# Mutating a minibinder against a Bifidobacteriaceae cold-shock protein

Target cold-shock protein: MPSGRVRWFDAKKGFGFIESDDGHDVFLPQTALPKDTRDVRKGAKVEYSVIDGSKGPVAMDVTFVKSAPSLVKATRPKPDDMSAIVEDLIKLLDSAGNQLRRHRYPSASDSKKLATLLRAVADNFDVQE

Starting 94-residue minibinder: SSPELNRVFFGTITQRILFEGIKLFYLNAPERFSSEEERRREFERFAIEDFGATPEEARRLFELLRKFHERIKKNPNLTMEELSEEVRKLLAEQ

Co-folded model of the target and the binder:
Amino acid sequence: MPSGRVRWFDAKKGFGFIESDDGHDVFLPQTALPKDTRDVRKGAKVEYSVIDGSKGPVAMDVTFVKSAPSLVKATRPKPDDMSAIVEDLIKLLDSAGNQLRRHRYPSASDSKKLATLLRAVADNFDVQE
Amino acid sequence: SSPELNRVFFGTITQRILFEGIKLFYLNAPERFSSEEERRREFERFAIEDFGATPEEARRLFELLRKFHERIKKNPNLTMEELSEEVRKLLAEQ
């Protein structure tokens, strides 16, 4: 699947460009974006299909990608640092468990942060070697 | 927001945010942003939307990103491993 990053997107004009991982530009029409796309940030990571247009390559079926596996591998903590993170996470989960036993979820803000943290820790374990 | 959660969140996620952020906001597209204020605004949105940072955390992360850029800008040919190590060193100094 071709991948790259959004070079820019102009919502008023309804198009922009992707810089492919190979370094060339791919035209990005609004029709290639997911239906519920509200904003397209400069530098957003994307996967897409390419078709040959009359003025060059055109993106289609664009998906926004959170983190690449190579980025996760490059930022993976050393085992000692990961151990400290795991110890702290156990305490945080115990605290969340106490709130749940009292029939309460953590606040929406805290729940979002905990979910983000759990995903990051999972990615650190799930590095492909 | 729980202080313990914020501390663990920040300590766990920051290296990834800075490593991805330096490439997105400084190294890979020097003409992508028309001003430093636009760069700050877009980075803060990235930290909030992609990673769940609060606005206060996003501001702190941008200041770290600026320090990271200052650290590495004299050496434009750093490898991914060298960039990751520079992020690690910067965070250890905080």

The site was largely helical. The binder's first helix lay against target Leu71, Ala74, Thr75, Ile85, Leu92, Thr116, Leu117 and Ala120, and also met charged Asp88, Asp110 and Lys113. Its fourth helix reached target Ala74.

All structures and binding effects described here were computed rather than measured. Mutated residues always belong to the binder, and the residues they touch belong to the target. Each step was built on the running best and compared with it.

## Step 1

Serine 1 to glycine was paired with aspartate 50 to asparagine. Ser1 had hydrogen-bonded to target Asp110, and Asp50 had formed a salt bridge with Arg41. Predicted affinity was essentially unchanged, and the starting design stayed. Both interactions disappeared, suggesting that neither contributed much.

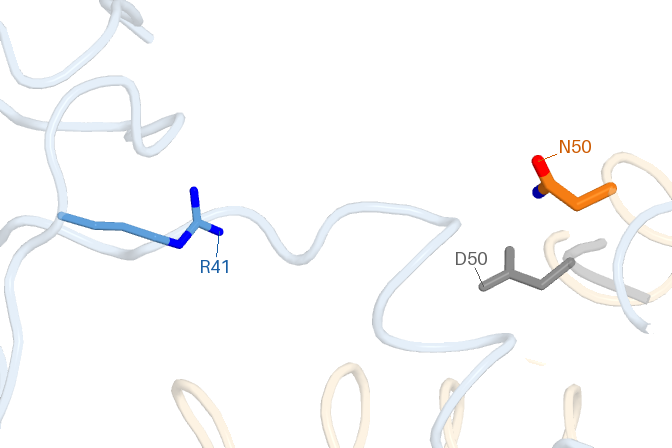
Aspartate 50 (gray) to asparagine (orange), with target Arg41 (blue). The close-ups each come from a single predicted structure, whose polar contacts are dashed; the text follows the consensus of the predictions, so the two can differ.

## Step 2

Arginine 16 to methionine accompanied methionine 80 to aspartate. Arg16 had packed against target Ala120, paired with Asp123 and hydrogen-bonded to Asn124, while Met80 had rested on Ala74. Predicted affinity increased, making this the running best. Met16 grazed Leu71 and Thr75, Asp80 grazed Ser70 and Ala74, and binder Ser84 gained packing against Ala74. These modest contacts did not clearly explain the gain.

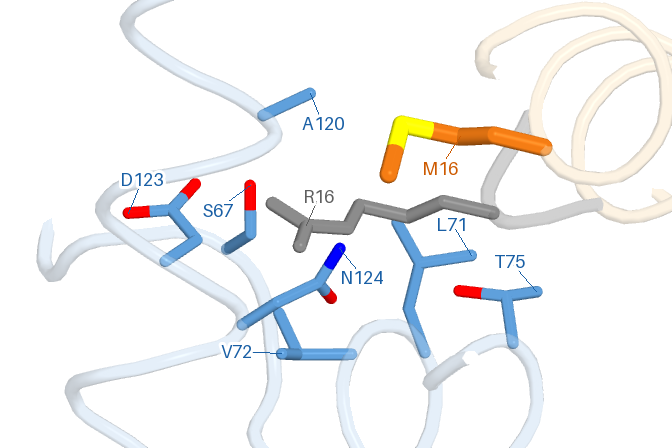
Arginine 16 to methionine, with target Leu71, Thr75, Ala120, Asp123 and Asn124.

## Step 3

The mutations were phenylalanine 9 to leucine and arginine 88 to valine. Phe9 had lain against target Lys113 and Thr116, and Arg88 had hydrogen-bonded to the Ala74 backbone. By the model, the variant was far less likely to bind. No reliable pose emerged. Leucine may have lacked the ring's broad packing surface, though neither mutation was isolated.

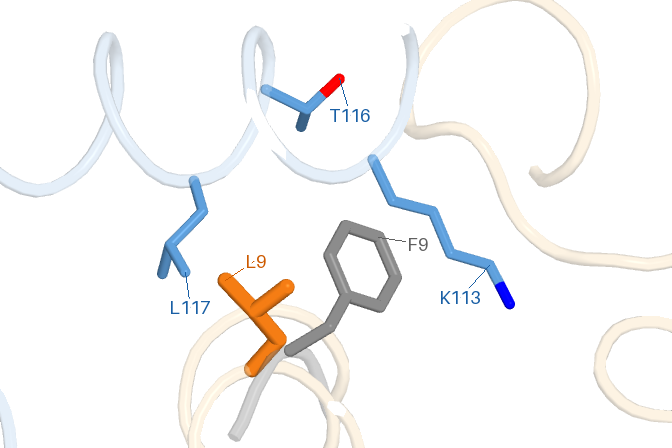
Phenylalanine 9 to leucine, overlaid on the earlier pose, with target Lys113, Thr116 and Leu117.

## Step 4

Serine 2 to aspartate came with isoleucine 13 to methionine. Ser2 had made a backbone hydrogen bond to target Asp110, while Ile13 had only brushed Thr116, Leu117 and Ala120. The variant was predicted to bind more tightly and became the running best. Asp2 kept the backbone bond, and Met13 packed against Ala120. Its longer, unbranched chain plausibly reached that small side chain more easily.

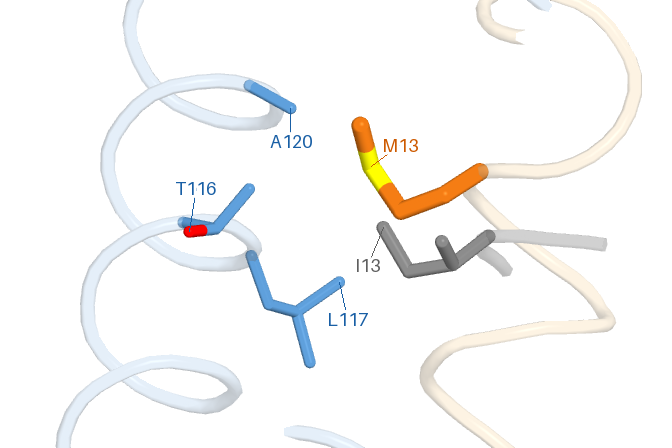
Isoleucine 13 to methionine, with target Thr116, Leu117 and Ala120.

## Step 5

Threonine 12 to asparagine was combined with arginine 32 to leucine. Thr12 had nestled against target Ile85 and Leu117, whereas Arg32 had skimmed Arg5 and Gly43. The pair was predicted to be severely damaging. The binder could not be placed reliably, perhaps because a polar amide suited those hydrophobic neighbors of position 12 poorly.

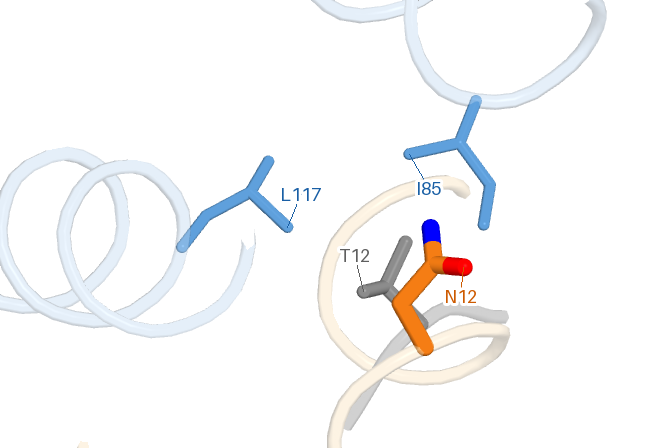
Threonine 12 to asparagine, with target Ile85 and Leu117.

## Step 6

This step changed phenylalanine 9 to tyrosine, glutamate 42 to alanine and aspartate 80 to proline. Phe9 had packed against target Lys113 and Thr116; Glu42 had grazed Lys42, and Asp80 had grazed Ser70 and Ala74. Predicted affinity decreased. Tyr9 additionally reached Leu117 and Pro80 met Ala74, but the pose shifted. Binder Leu5 lost its packing against Lys113, as did binder Phe19 against Ala74, possibly outweighing the gains.

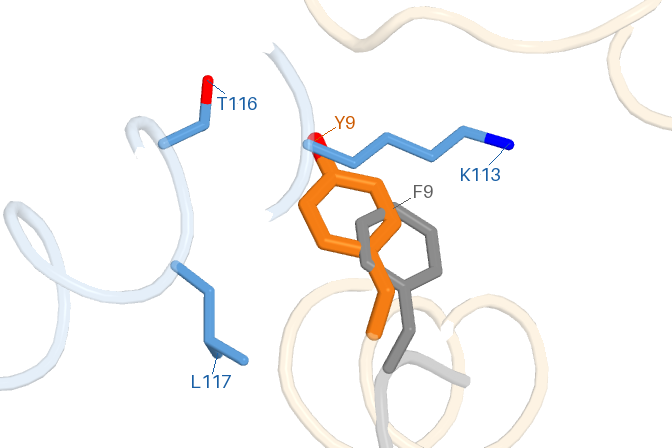
Phenylalanine 9 to tyrosine, with target Lys113, Thr116 and Leu117.

## Step 7

Asparagine 6 to aspartate joined glycine 11 to arginine. Asn6 had hydrogen-bonded to target Lys113, and Gly11 had lacked a lasting contact. The variant was predicted to bind much more weakly. Asp6 formed a salt bridge with Lys113, and Arg11 with Asp88, but the pose moved. Repulsion between Asp6 and nearby target Asp110 may have contributed.

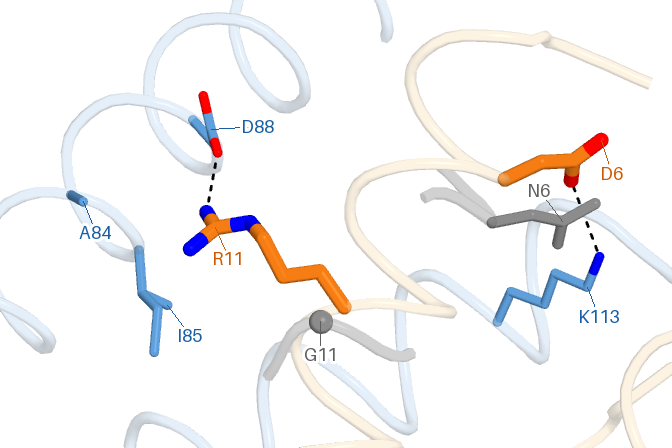
Asparagine 6 to aspartate and glycine 11 to arginine, with target Asp88 and Lys113.

## Step 8

Next came arginine 39 to leucine and arginine 88 to glutamate. Only Arg88 had held a steady contact, its bond to the target's Ala74 backbone. Predicted affinity decreased sharply, with no dependable pose. Glutamate cannot replace arginine as a hydrogen-bond donor, but the cause remained uncertain.

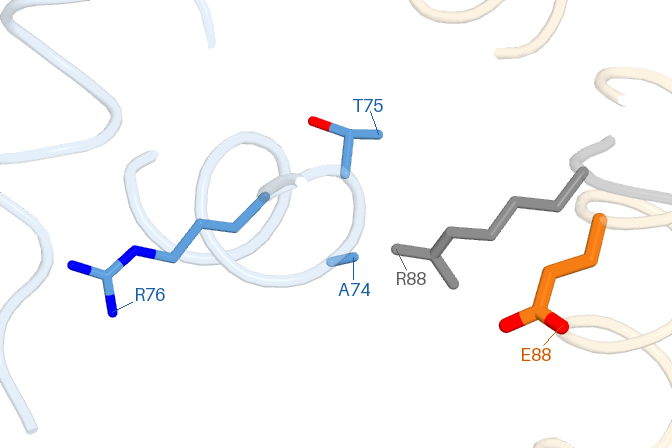
Arginine 88 to glutamate, overlaid on the earlier pose, with target Ala74, Thr75 and Arg76.

## Step 9

Glutamate 4 to aspartate accompanied serine 84 to aspartate. Glu4 had sat near like-charged target Asp88, while Ser84 had packed against Ala74 and bonded to its backbone. Weaker binding was predicted. Asp4 brushed Leu92, Asp84 leaned on Thr75, and binder positions 84 and 88 both lost their bonds to Ala74. The small serine hydroxyl may have fitted there better.

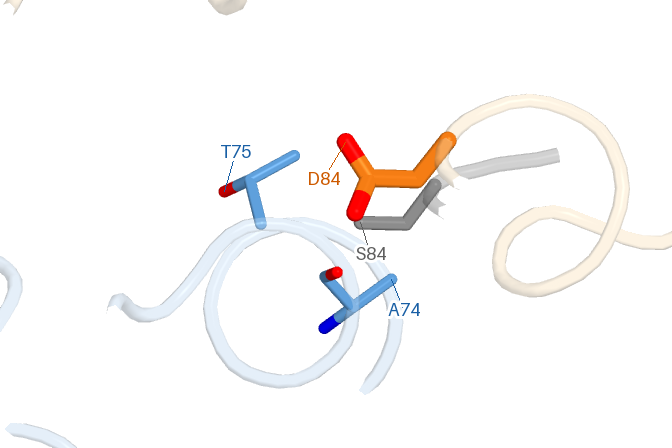
Serine 84 to aspartate, with target Ala74 and Thr75.

## Step 10

Phenylalanine 51 to histidine was paired with glycine 52 to tyrosine. Phe51 had lightly touched target Lys113 and Thr116, and Gly52 had skimmed Lys112 and Lys113. The mutations were predicted to be tolerated without clear benefit, and were not kept. Tyr52 packed against all these residues, but His51 disengaged and binder Glu49 and Arg88 lost hydrogen bonds, perhaps an even trade.

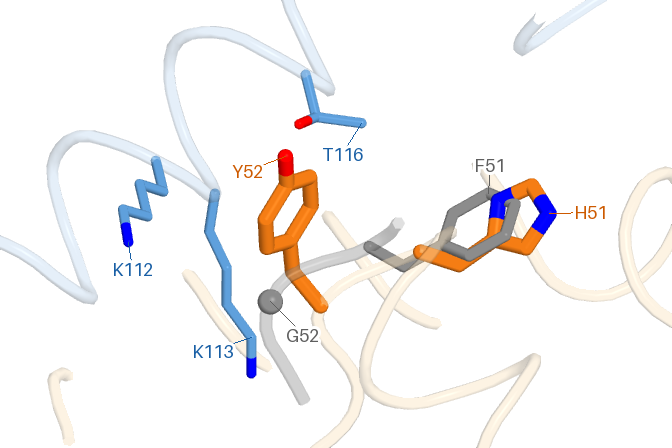
Glycine 52 to tyrosine and phenylalanine 51 to histidine, with target Lys112, Lys113 and Thr116.

## Step 11

This variant combined aspartate 2 to valine, arginine 45 to tyrosine and phenylalanine 46 to aspartate. Asp2 had bonded through its backbone to target Asp110, Arg45 had grazed Arg41 and Lys42, and Phe46 had lacked a steady partner. Binding became far less likely, by the model, and no trustworthy pose resulted. Replacing an aromatic residue with a charge might have disturbed the binder's own fold.

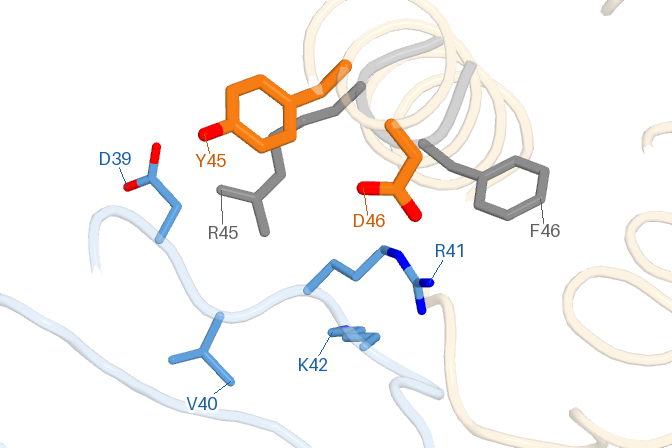
Arginine 45 to tyrosine and phenylalanine 46 to aspartate, overlaid on the earlier pose, with target Arg41 and Lys42.

## Step 12

Glycine 52 to asparagine came with glutamate 57 to leucine. Gly52 had brushed target Lys112 and Lys113, and Glu57 had formed a salt bridge with Lys113. A large decrease in predicted affinity followed, leaving the pose unresolved. Since position 52 had accepted tyrosine, removing the salt bridge seemed the likelier cause.

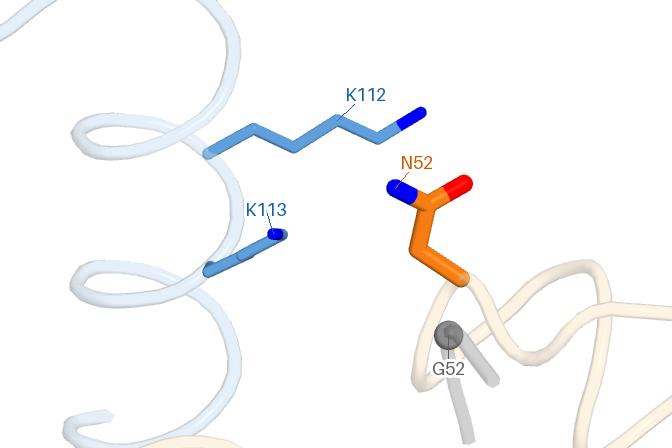
Glycine 52 to asparagine, with target Lys112 and Lys113.

## Step 13

Phenylalanine 9 to leucine was tried with phenylalanine 33 to tryptophan. Phe9 had covered target Lys113 and Thr116, while Phe33 had made no persistent contact. The combination was predicted to be highly damaging, and gave no reliable pose. The resemblance to step 3 pointed toward Leu9 without isolating it.

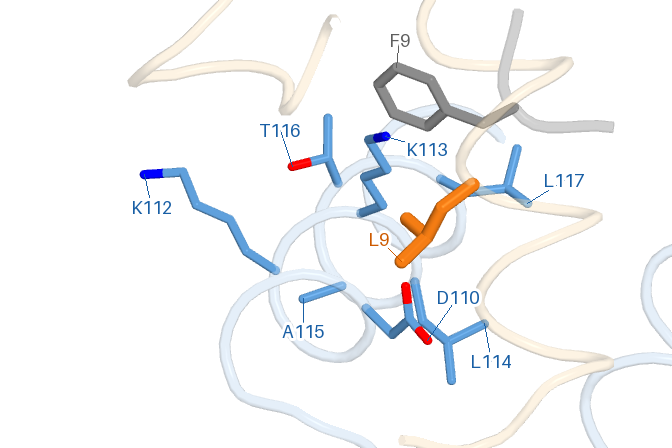
Phenylalanine 9 to leucine, overlaid on the earlier pose, with target Asp110, Lys113, Thr116 and Leu117.

## Step 14

Methionine 13 to isoleucine and methionine 16 to arginine restored starting residues. Met13 had rested on target Ala120, and Met16 on Val72. The variant was predicted to bind more weakly. Ile13 only skimmed Thr116 and Ala120, while Arg16 packed against Leu71 and Ala120 and regained Asp123 and Asn124. Those contacts apparently did not compensate for losing the methionines.

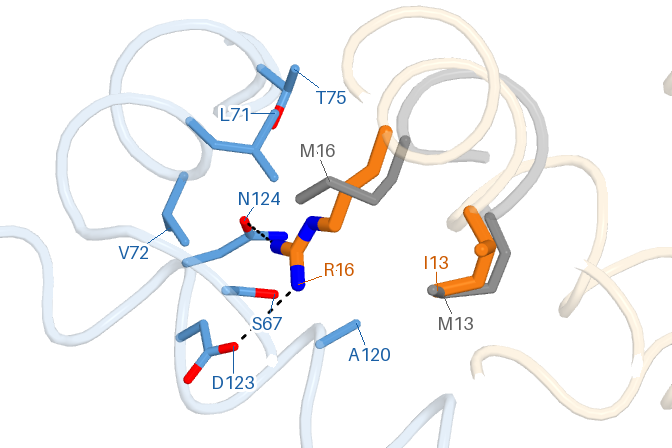
Methionine 16 to arginine and methionine 13 to isoleucine, with target Val72, Ala120, Asp123 and Asn124.

## Step 15

The mutations were phenylalanine 9 to leucine, phenylalanine 10 to tryptophan and aspartate 80 to glycine. Both rings had pressed against target Lys113, Phe9 also against Thr116, and Asp80 had grazed Ser70 and Ala74. Predicted affinity decreased steeply. Like the other Leu9 variants, this one lacked a dependable pose, again suggesting that Phe9 mattered.

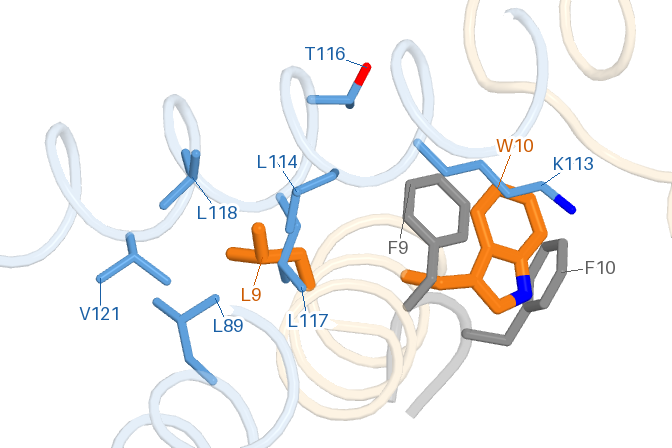
Phenylalanine 9 to leucine and phenylalanine 10 to tryptophan, overlaid on the earlier pose, with target Lys113, Thr116 and Leu117.

## Step 16

Aspartate 2 to serine joined phenylalanine 19 to leucine and aspartate 50 to asparagine. Asp2 had bonded through its backbone to target Asp110, Phe19 had covered Leu71, Ala74 and Thr75, and Asp50 had paired with Arg41. The combination was predicted to be advantageous and became the running best.

Ser2 kept the backbone bond, Leu19 packed against Leu71 alone, and Asn50 brushed Lys112 and Thr116. Binder Met16 gained packing against Ser67 and Leu71, and binder Asp80 hydrogen-bonded to Ser70. The smaller leucine may have let these neighbors settle closer.

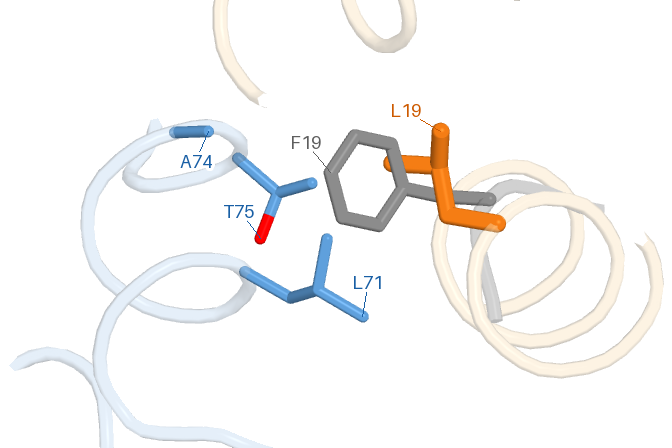
Phenylalanine 19 to leucine, with target Leu71, Ala74 and Thr75.

## Step 17

This step changed glutamate 49 to arginine, asparagine 50 to leucine and glutamate 81 to lysine. Glu49 had made a backbone hydrogen bond to target Lys112; Asn50 had skimmed Lys112 and Thr116, and Glu81 had grazed Ala74. Much weaker binding was predicted. Arg49 kept its bond, met Asp21 and paired with Asp22, Leu50 packed against Ser3 and Val65, and Lys81 still grazed Ala74. Binder Lys23 lost its packing against Leu71, but the contacts hardly explained so large a loss.

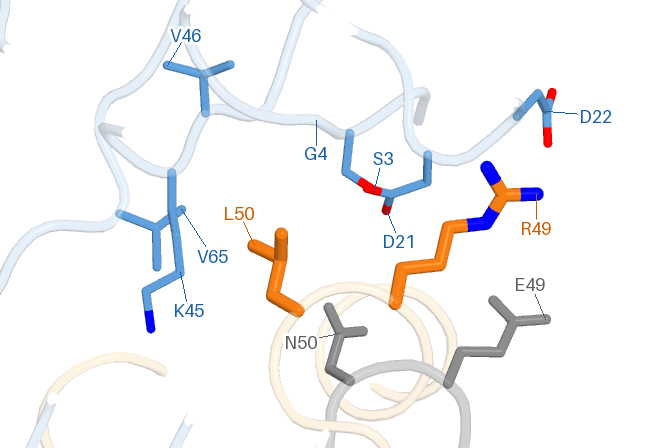
Asparagine 50 to leucine and glutamate 49 to arginine, with target Ser3, Asp21, Asp22 and Val65.

## Step 18

Glutamate 81 to tryptophan accompanied serine 84 to asparagine and arginine 88 to valine. Ser84 had packed against target Ala74 and bonded to its backbone, while the others had only brushed it. Predicted affinity decreased. Asn84 kept the bond but packed against Thr75, Trp81 remained marginal, and Val88 disengaged. Binder Met16 lost its packing against Ser67, a possible contributor.

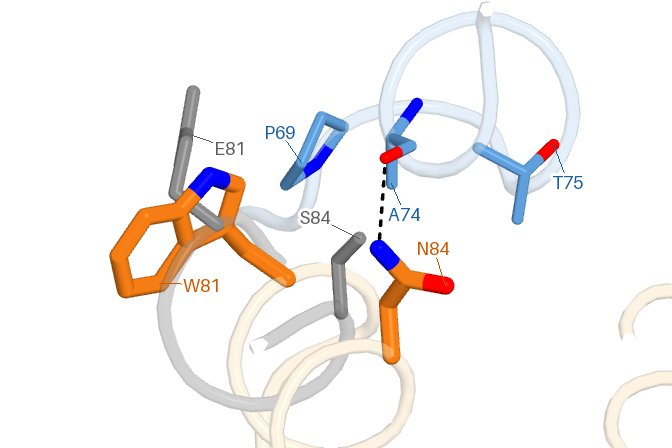
Serine 84 to asparagine and glutamate 81 to tryptophan, with target Pro69, Ala74 and Thr75.

## What the predictions favor

The overall best design came from step 16: SSPELNRVFFGTMTQMILLEGIKLFYLNAPERFSSEEERRREFERFAIENFGATPEEARRLFELLRKFHERIKKNPNLTDEELSEEVRKLLAEQ

It differed from the start by Met13, Met16, Leu19, Asn50 and Asp80. It was predicted to bind much more tightly, through a confidently modelled interface.

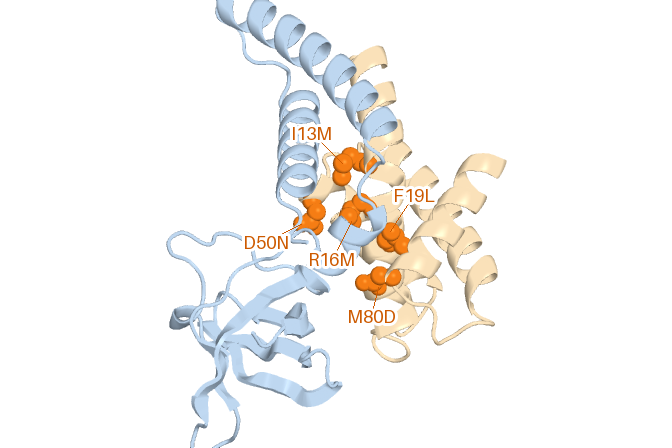
The final complex, with the target pale blue, the binder pale orange and side chains differing from the start as orange spheres.

Because mutations came in groups, preferences at single positions remain inferences. The predictions favor an interface carried by the binder's first helix: phenylalanine at 9 against target Lys113 and Thr116, threonine at 12 against Ile85 and Leu117, flexible methionines at 13 and 16 reaching Ala120 and the Leu71 patch, and compact leucine at 19. Around that packing, they favor neutral Asn6 and acidic Glu57 for target Lys113, Asp80 for target Ser70, and small, hydrogen-bonding Ser84 for target Ala74.

They disfavor variants with leucine or tyrosine at binder position 9, an amide at 12, an acid at 6, 84 or 88, or leucine at 57. Added salt bridges did not reliably raise predicted affinity, and the predictions instead favor well-fitted nonpolar side chains bordered by matching polar contacts.